# Shaping an antibody Fv against a Pseudomonas peptidase inhibitor

The target was an I78 family peptidase inhibitor from Pseudomonas, or possibly one domain of it. Its modelled binding site combined strands with neighboring loops.

Target sequence: MENCIDLTTSVQHLIGTRYVESVKAYILEMTGLMSVIGPNDISTMDIRTDRIYVDVDEAGNISRLRIG

Starting Fv: VH: QVQLQQSGPRLVRPSQTLSLTCAISGDSVSSTLAMWSWIRQSPSRGLEWLGRTYYNSKWQNDYAVSVKSRITVNPDTSRNQFTLQLNSVTPEDTALYYCARALVEGGGPRESALGYWGQGTLVTVSS VL: QSALTQPASVSGSPGQSITISCTGTSSDIGAYNWVNWYQQHPDKAPKVLLYEVDYRPSGVSSRFSGSKSGNTASLTISGLQAEDQADYHCSSLDGNLLTVFGGGTKLTVL

In silico complex, binder last:
């Protein structure tokens, strides 16, 4: 078992693709994380290790997937 | 734009309490998108994060282990500021003290990054 | 121990590339992407240079880039310029989600 688990590995192929809201369910399924925050969502003020953010560029394509 | 203005005494005697204030403009201390931190810097120790306060359902605090027994960081919503109190100071607490606000970008908080910093206050602890 | 290790100093000539390392543990840098870099000129407050490994805030030159591998994060400055002479600090959240800093690196441009 790795000391470092990057749970975003299973969804890194999404980088460069257009963000649509339906991709959240796919991200949860593939990562096993508890929640996903899309580019138009509001999140709680805390720091979590079981939550993934989807950042998009100006064209609306997924630019980064990150735990926080 | 968010600006942080520090104030407080620059000389504190050993065993007393060091108290500093960070006044906030361009944001609210009660913002649900911010964390408010104190950091200090000395030649021997570099930058040292001391603690933070933030609002999540209620006011929360996190403190560095090294100072946890002596530190309090409090918001003051009526004056739109937050404060540092460090009890029982020694000459080892001599440092340049900064306040800072955590970064928020991309529709969510980036609380690990300190996006805005005060101007710094040099506090000397000596008799 | 959650302190991050940086070299005390690095140097380079104008136009060269240099890299500053920031080594932590599998519980901080190795686990998550919470590494941030700050530039600090003499008598000034630190200024965020990069956040979350490799994002550049608006106004930061593309000559600054970041990466990480294992427990080590890196700041790379390409096309080194005289105004890059400063102190550089890394930070991360530790295993308890508290902020820790590296010891800082003095960059000298020769």
């Amino acid at each position: 078992m790795e000391n470092c688990i990057d749970l975003t590995t299973s969804v890194q192929h999404l980088i460069g693709t257009r963000y649509v809201e339906s991709v959240k369910a796919y991200i949860l399924e593939m990562t096993g994380l508890m929640s996903v925050i899309g580019p138009n969502d509001i999140s709680t003020m805390d720091i979590r290790t079981d939550r993934i953010y989807v950042d998009v560029d100006e064209a609306g394509n997924i630019s980064r997937l990150r735990i926080g | 734009q968010v600006q942080l203005q520090q104030s407080g005494p620059r000389l504190v005697r050993p065993s007393q309490t060091l108290s500093l204030t960070c006044a906030i403009s361009g944001d609210s201390v009660s913002s649900t998108l911010a964390m408010w931190s104190w950091i200090r810097q000395s030649p021997s120790r570099g930058l040292e994060w001391l603690g933070r306060t933030y609002y999540n359902s209620k006011w929360q605090n996190d403190y560095a282990v090294s100072v946890k027994s002596r530190i309090t960081v409090n918001p003051d919503t009526s004056r739109n500021q937050f404060t540092l109190q460090l009890n029982s100071v020694t000459p080892e607490d001599t440092a340049l003290y900064y306040c800072a606000r955590a970064l928020v970008e991309g529709g969510g908080p980036r609380e690990s990054a300190l996006g805005y910093w005060g101007q710094g206050t040099l506090v000397t602890v000596s008799s | 121990q959650s302190a991050l290790t940086q070299p005390a100093s690095v140097s380079g000539s104008p136009g060269q590339s240099i890299t500053i390392s920031c080594t932590g543990t599998s519980s901080d840098i190795g686990a998550y992407n919470w590494v941030n870099w700050y530039q600090q000129h003499p008598d000034k407050a630190p200024k965020v240079l990069l956040y979350e490994v490799d994002y550049r805030p608006s106004g930061v030159s593309s000559r600054f880039s970041g990466s990480k591998s294992g427990n080590t994060a890196s700041l790379t400055i390409s096309g080194l310029q005289a105004e890059d002479q400063a102190d550089y600090h890394c930070s991360s959240l530790d295993g308890n989600l508290l902020t820790v800093f590296g010891g800082g690196t003095k960059l000298t441009v020769l």

None of these binders was made or assayed, and all structures and outcomes are computed predictions. HC and LC denote the binder's heavy and light chains, each numbered sequentially and not by an antibody scheme. Each candidate was built from and compared with the best design so far, called the reference.

## The heavy chain's third loop

The first candidate carried HC G108Q/E111F in CDR-H3. The starting Fv could not be placed reliably on the target, so neither original residue had assignable contacts. With both substitutions in place, the binder was predicted to outperform the start and became the reference. HC Q108 hydrogen-bonded to the backbone of target D41, while HC F111 lay against target M45, D46 and I47. An aromatic ring plausibly suited this hydrophobic and acidic stretch better than a carboxylate, although neither substitution was tried alone.

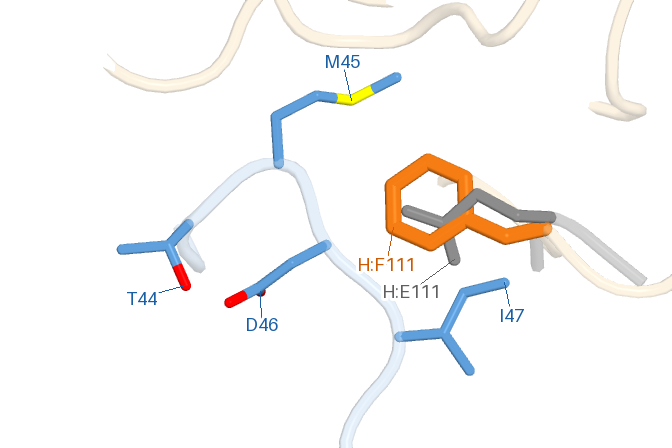
HC E111F near target T44, M45, D46 and I47, with the old side chain gray, the new one orange and target residues blue. Each close-up shows one of several predicted models, with close polar atoms joined by dashes; the text counts only contacts that most of the models share.

## The surrounding loops

HC T32W enlarged a CDR-H1 residue that only grazed target M45. Its predicted effect on binding was essentially null, and it was not kept. The tryptophan reached target I42, but that contact apparently added little.

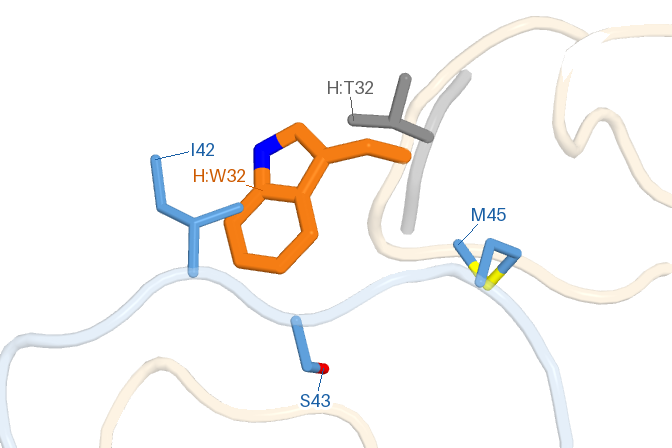
HC T32W beside target I42, S43 and M45.

LC Y32F removed the hydroxyl from a CDR-L1 tyrosine resting against target T49 and I67. The binder bearing it was expected to stick about as well as the reference, which was retained. Phenylalanine kept the contact with target T49 but not I67, suggesting that neither the hydroxyl nor the lost contact was essential here.

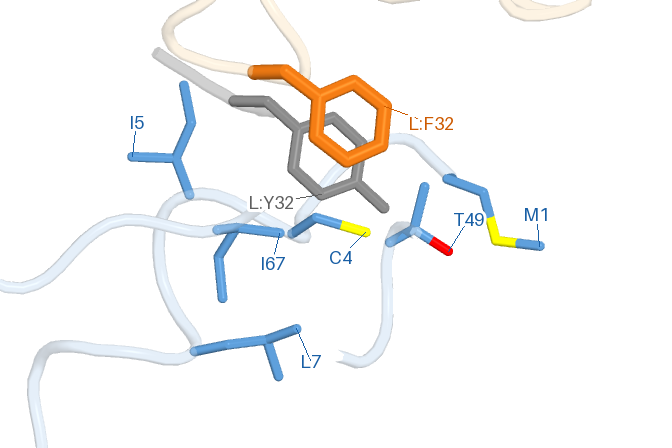
LC Y32F with target C4, L7, T49 and I67.

HC Y55W altered a CDR-H2 residue in marginal contact with target M45. With tryptophan in place, the binder roughly matched the reference in predicted binding, and tyrosine stayed. The larger ring remained just as peripheral, which probably explained the indifference.

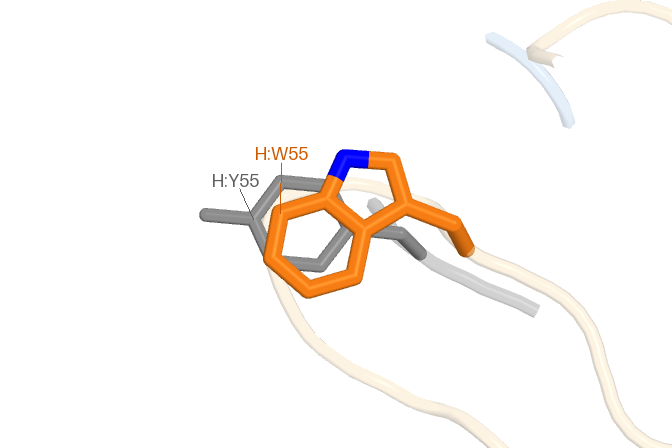
HC Y55W, with no target residue close enough to be drawn.

LC A31R put a long, charged side chain where a CDR-L1 alanine brushed target C4 and I5. Its computed effect was negligible, leaving the reference unchanged. Arginine merely skimmed target I5 and seemed to find no partner for its charge.

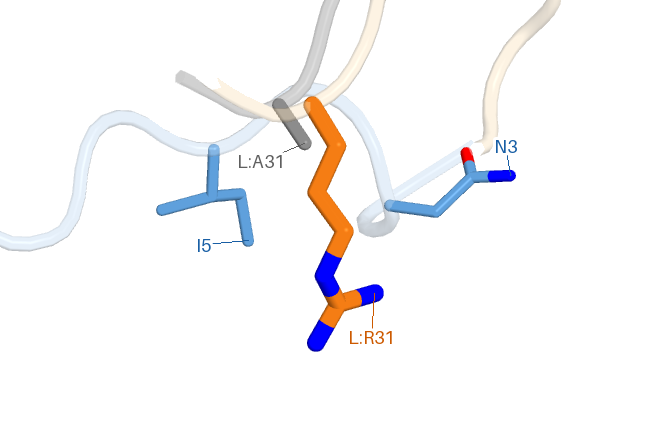
LC A31R near target N3 and I5.

## The target's M45 loop and C-terminal strand

HC M35H replaced a CDR-H1 methionine lying against target M45, D46 and I47. The binder bearing histidine was predicted to stick better and became the reference. HC H35 retained contact with target I47 and hydrogen-bonded to the backbone of target M45, while HC F111 lost contact with target D46. The gain probably came from the imidazole satisfying a backbone polar group, a role for which methionine is poorly equipped.

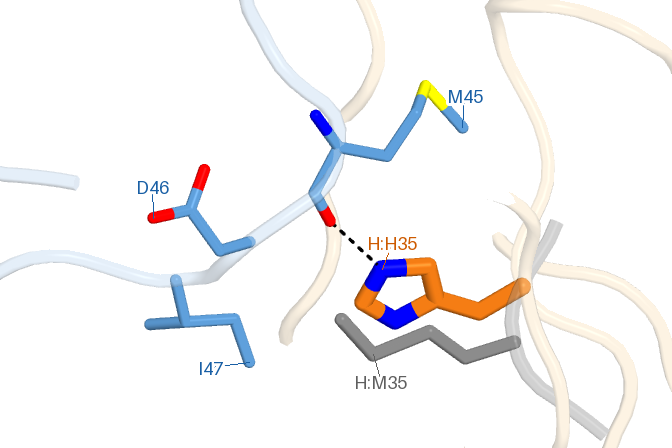
HC M35H beside target M45, D46 and I47.

HC L33V/Y54F/R110E spanned all three heavy-chain CDRs. HC L33 had grazed target M45, and HC Y54 had contacted target M45 and D46. HC R110 had formed a salt bridge with target D55 while lying against the similarly charged target R66. With these substitutions in place, the binder was computed to be about level with the reference and was set aside.

HC V33 remained marginal, HC F54 kept only target M45, and HC E110 paired with target R66. HC P109 gained a backbone hydrogen bond to that arginine, but LC E52 lost its salt bridge to it. Gains and losses may have cancelled.

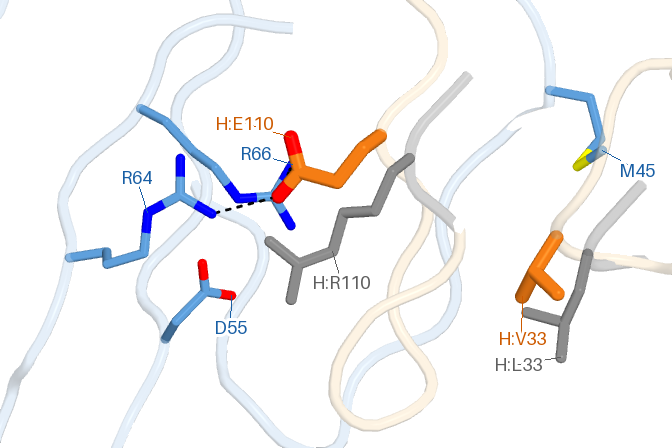
HC R110E and L33V with target M45, D55, R64 and R66.

The next candidate combined HC Y54H/N56D in CDR-H2 with LC Y55R in CDR-L2. HC Y54 had touched target M45 and D46, HC N56 had hydrogen-bonded to the target M45 backbone, and LC Y55 had rested on and hydrogen-bonded to target R64. The predicted effect was strongly unfavorable, so the reference stood.

HC H54 touched only target M45. HC D56 kept the hydrogen bond but brought negative charge near target D46, while LC R55 brought positive charge near target R64. HC Q108 also lost its bond to target D41. Repulsion was a likely cause, though no single substitution could be blamed.

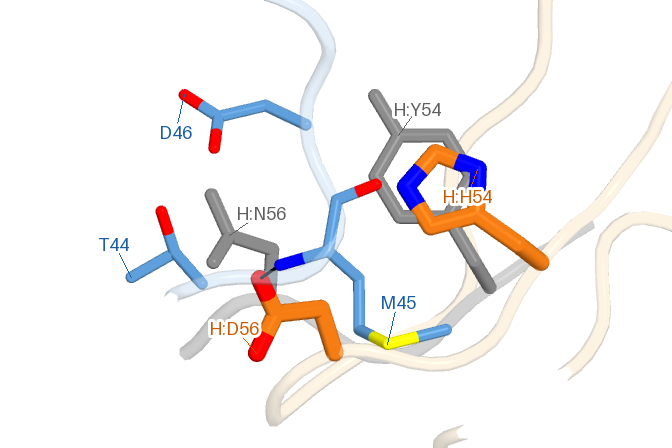
HC N56D and Y54H near target T44, M45 and D46.

HC F111P was paired with LC Y32G. The phenylalanine had covered target M45 and I47, and the tyrosine target T49 and I67. The binder bearing both substitutions was predicted to stick far worse than the reference and was discarded. Its position on the target became too uncertain to assign contacts. Loss of aromatic surface could have been responsible, as could changes in loop shape from rigid proline or flexible glycine.

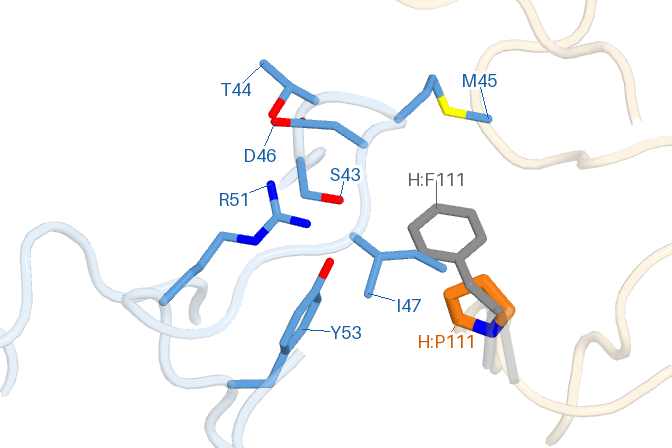
HC F111P laid onto the earlier design's pose, near target M45, D46, I47 and Y53.

HC R110I removed the CDR-H3 charge that paired with target D55 but sat close to target R66. With isoleucine in place, the binder was predicted to outperform the reference and replaced it. HC I110 lay against target R66, HC P109 gained a backbone hydrogen bond to that residue, and framework residue LC Y51 engaged target R64. Relief of repulsion, with nonpolar contact preserved, plausibly outweighed the losses, which included the salt bridge to target D55 and another between LC D54 and target R64.

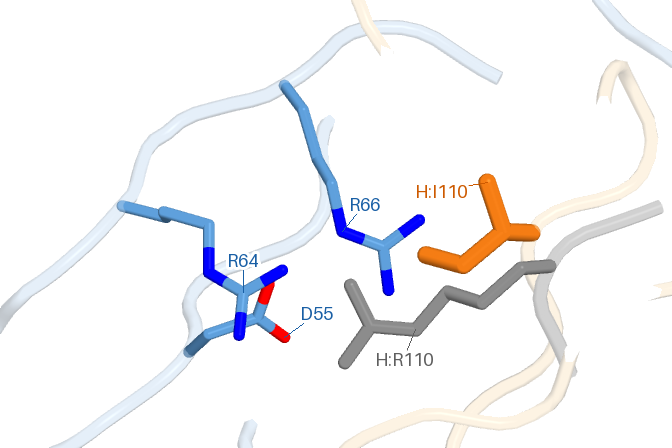
HC R110I with target D55, R64 and R66.

## The flanks of the site

LC Y55F trimmed a tyrosine that, in this reference, leaned on target R64 without a hydrogen bond. Its modelled effect on binding was about null, and it was not adopted. Phenylalanine made the same contact, suggesting that the ring mattered more than the hydroxyl.

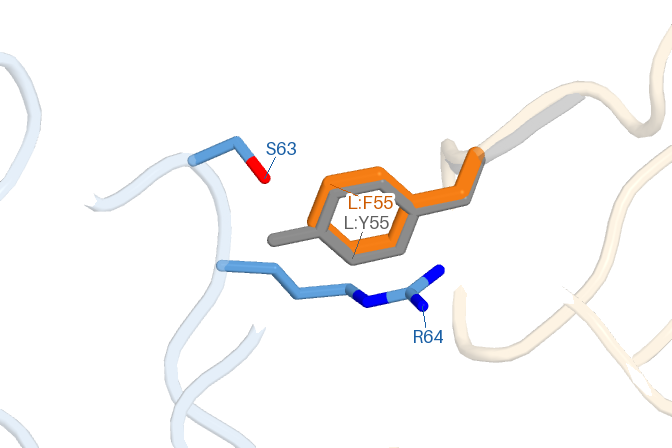
LC Y55F beside target S63 and R64.

HC T32M revisited the threonine at the fringe of target M45. The binder bearing methionine was expected to hold about as well as the reference, so threonine remained. Like tryptophan earlier, methionine reached target I42 without evident benefit, implying that extra surface here was worth little.

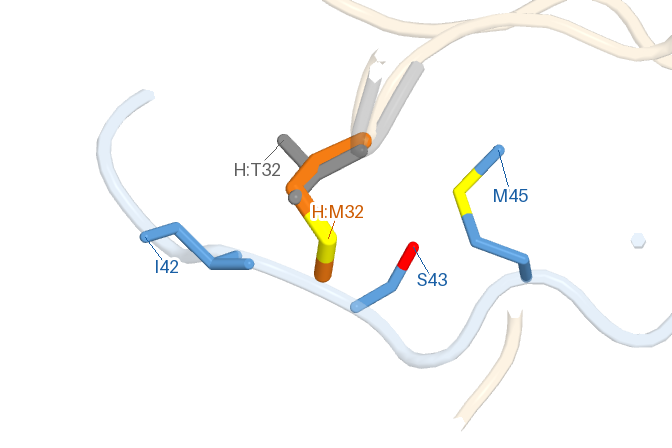
HC T32M near target I42, S43 and M45.

## CDR-H3 and the first loop of each chain

HC I110D put an acid in place of the isoleucine adjoining target R66. With aspartate in place, the binder was predicted to underperform the reference, and isoleucine stayed. HC D110 formed a salt bridge with target R66, while HC Q108 lost contact with target Y53. Charged groups give up favorable interactions with water on entering an interface, and this ion pair may not have repaid that cost. The earlier candidate with glutamate here had likewise brought no gain.

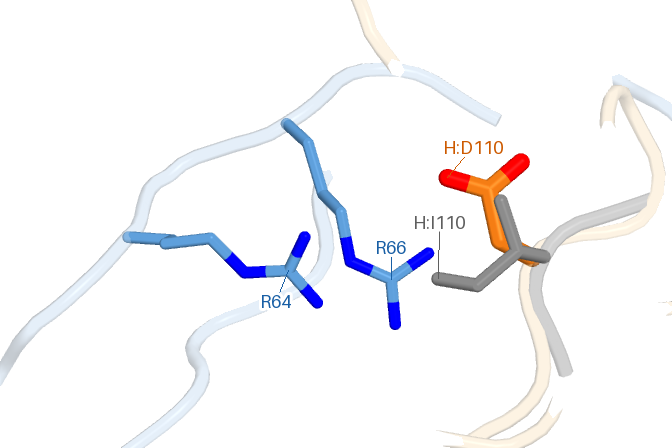
HC I110D beside target R64 and R66.

HC P109V changed a CDR-H3 residue engaged in a backbone hydrogen bond with target R66. The computed effect was neutral, and proline was retained. Valine preserved the bond and touched target M45, while HC F111 gained target G68 and LC W34 lost target I47. The bond apparently tolerated either side chain.

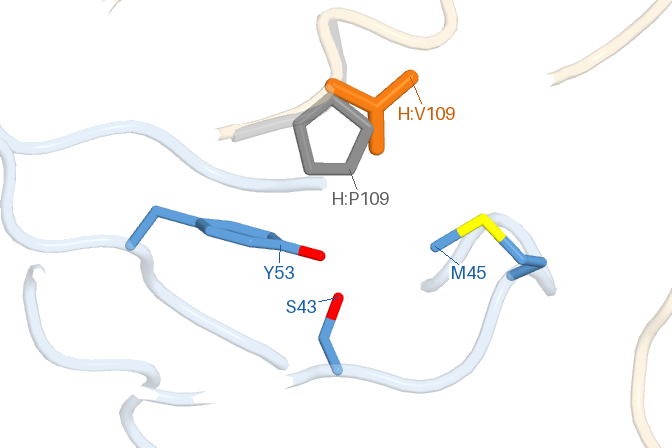
HC P109V with target S43, M45 and Y53.

HC V29I/A102V was combined with LC Y32F. Neither HC V29 in CDR-H1 nor HC A102 in CDR-H3 had a persistent target contact, and LC Y32 by now rested only on target T49. The binder bearing all three substitutions was predicted to stick better and became the reference.

LC F32 contacted both target T49 and I67, LC W34 lost target I47, and the new HC residues still made no lasting contact. Because LC Y32F alone had been neutral in an earlier background, the contacts did not clearly explain the gain. The larger HC side chains may have steadied their loops, but their contribution was not isolated.

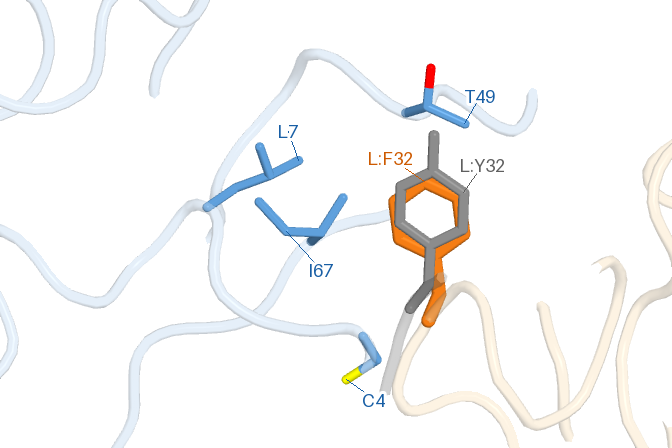
LC Y32F near target C4, L7, T49 and I67.

HC H35L replaced the histidine that bonded to the target M45 backbone and touched target I47. With leucine in place, the binder fell below the reference in predicted binding and was not kept. Leucine lay against target M45 but could not supply the hydrogen bond, and HC N56 also lost its bond and contact there. Together with the methionine comparison, this suggested that the position needed a polar partner for the target backbone.

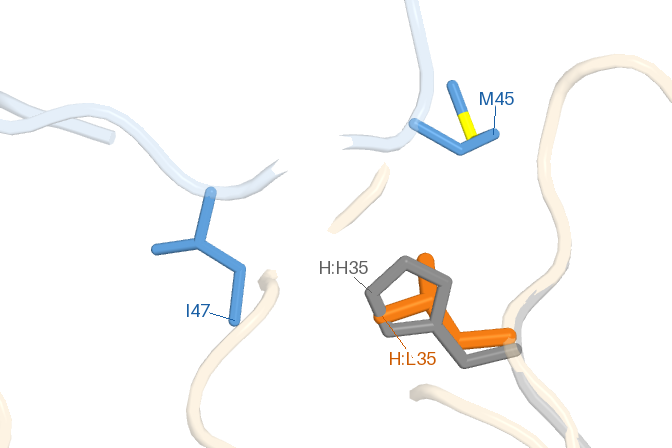
HC H35L beside target M45 and I47.

## The whole interface

The best design overall carried HC V29I/M35H/A102V/G108Q/R110I/E111F and LC Y32F. It was predicted to bind far better than the start, with a confidently modelled interface.

Final Fv: VH: QVQLQQSGPRLVRPSQTLSLTCAISGDSISSTLAHWSWIRQSPSRGLEWLGRTYYNSKWQNDYAVSVKSRITVNPDTSRNQFTLQLNSVTPEDTALYYCARVLVEGGQPIFSALGYWGQGTLVTVSS VL: QSALTQPASVSGSPGQSITISCTGTSSDIGAFNWVNWYQQHPDKAPKVLLYEVDYRPSGVSSRFSGSKSGNTASLTISGLQAEDQADYHCSSLDGNLLTVFGGGTKLTVL

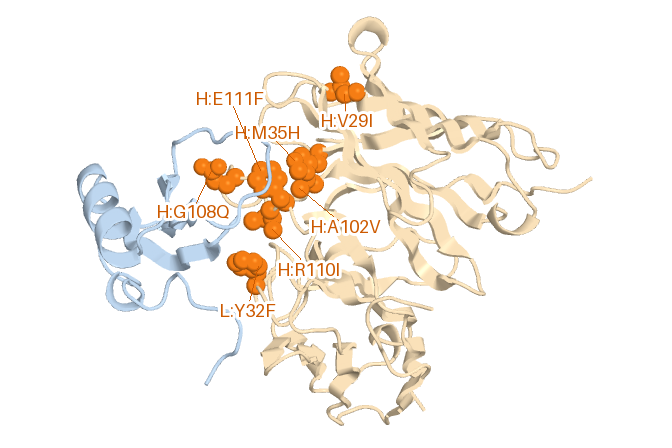
The final complex, with the target pale blue, the binder pale orange and side chains that differ from the start as orange spheres.

The predictions favored a binder that met the target's loop backbone with neutral hydrogen-bonding side chains: HC H35 and N56 at target M45, and HC Q108 at target G38, P39 and D41. Aromatic and aliphatic residues surrounded these bonds, with HC Y54 and F111 covering target M45, and HC F111, LC L93 and LC L97 covering target I47.

Along the target's C-terminal strand, the favored partners were uncharged. HC I110 lay against target R66, supported by the backbone bond at HC P109. The rings of LC Y51 and Y55 met target R64, and those of LC F32 and W34 met target I67, with the tryptophan also bonding to its backbone.

The predictions argued against a purely hydrophobic side chain at HC 35 and a charged one at HC 110. On the evidence of combined substitutions, they also disfavored placing like charges beside target D46 and R64, or stripping the rings from HC 111 and LC 32. Extra bulk at the peripheral positions HC 32, HC 55 and LC 31 was tolerated but brought no predicted advantage.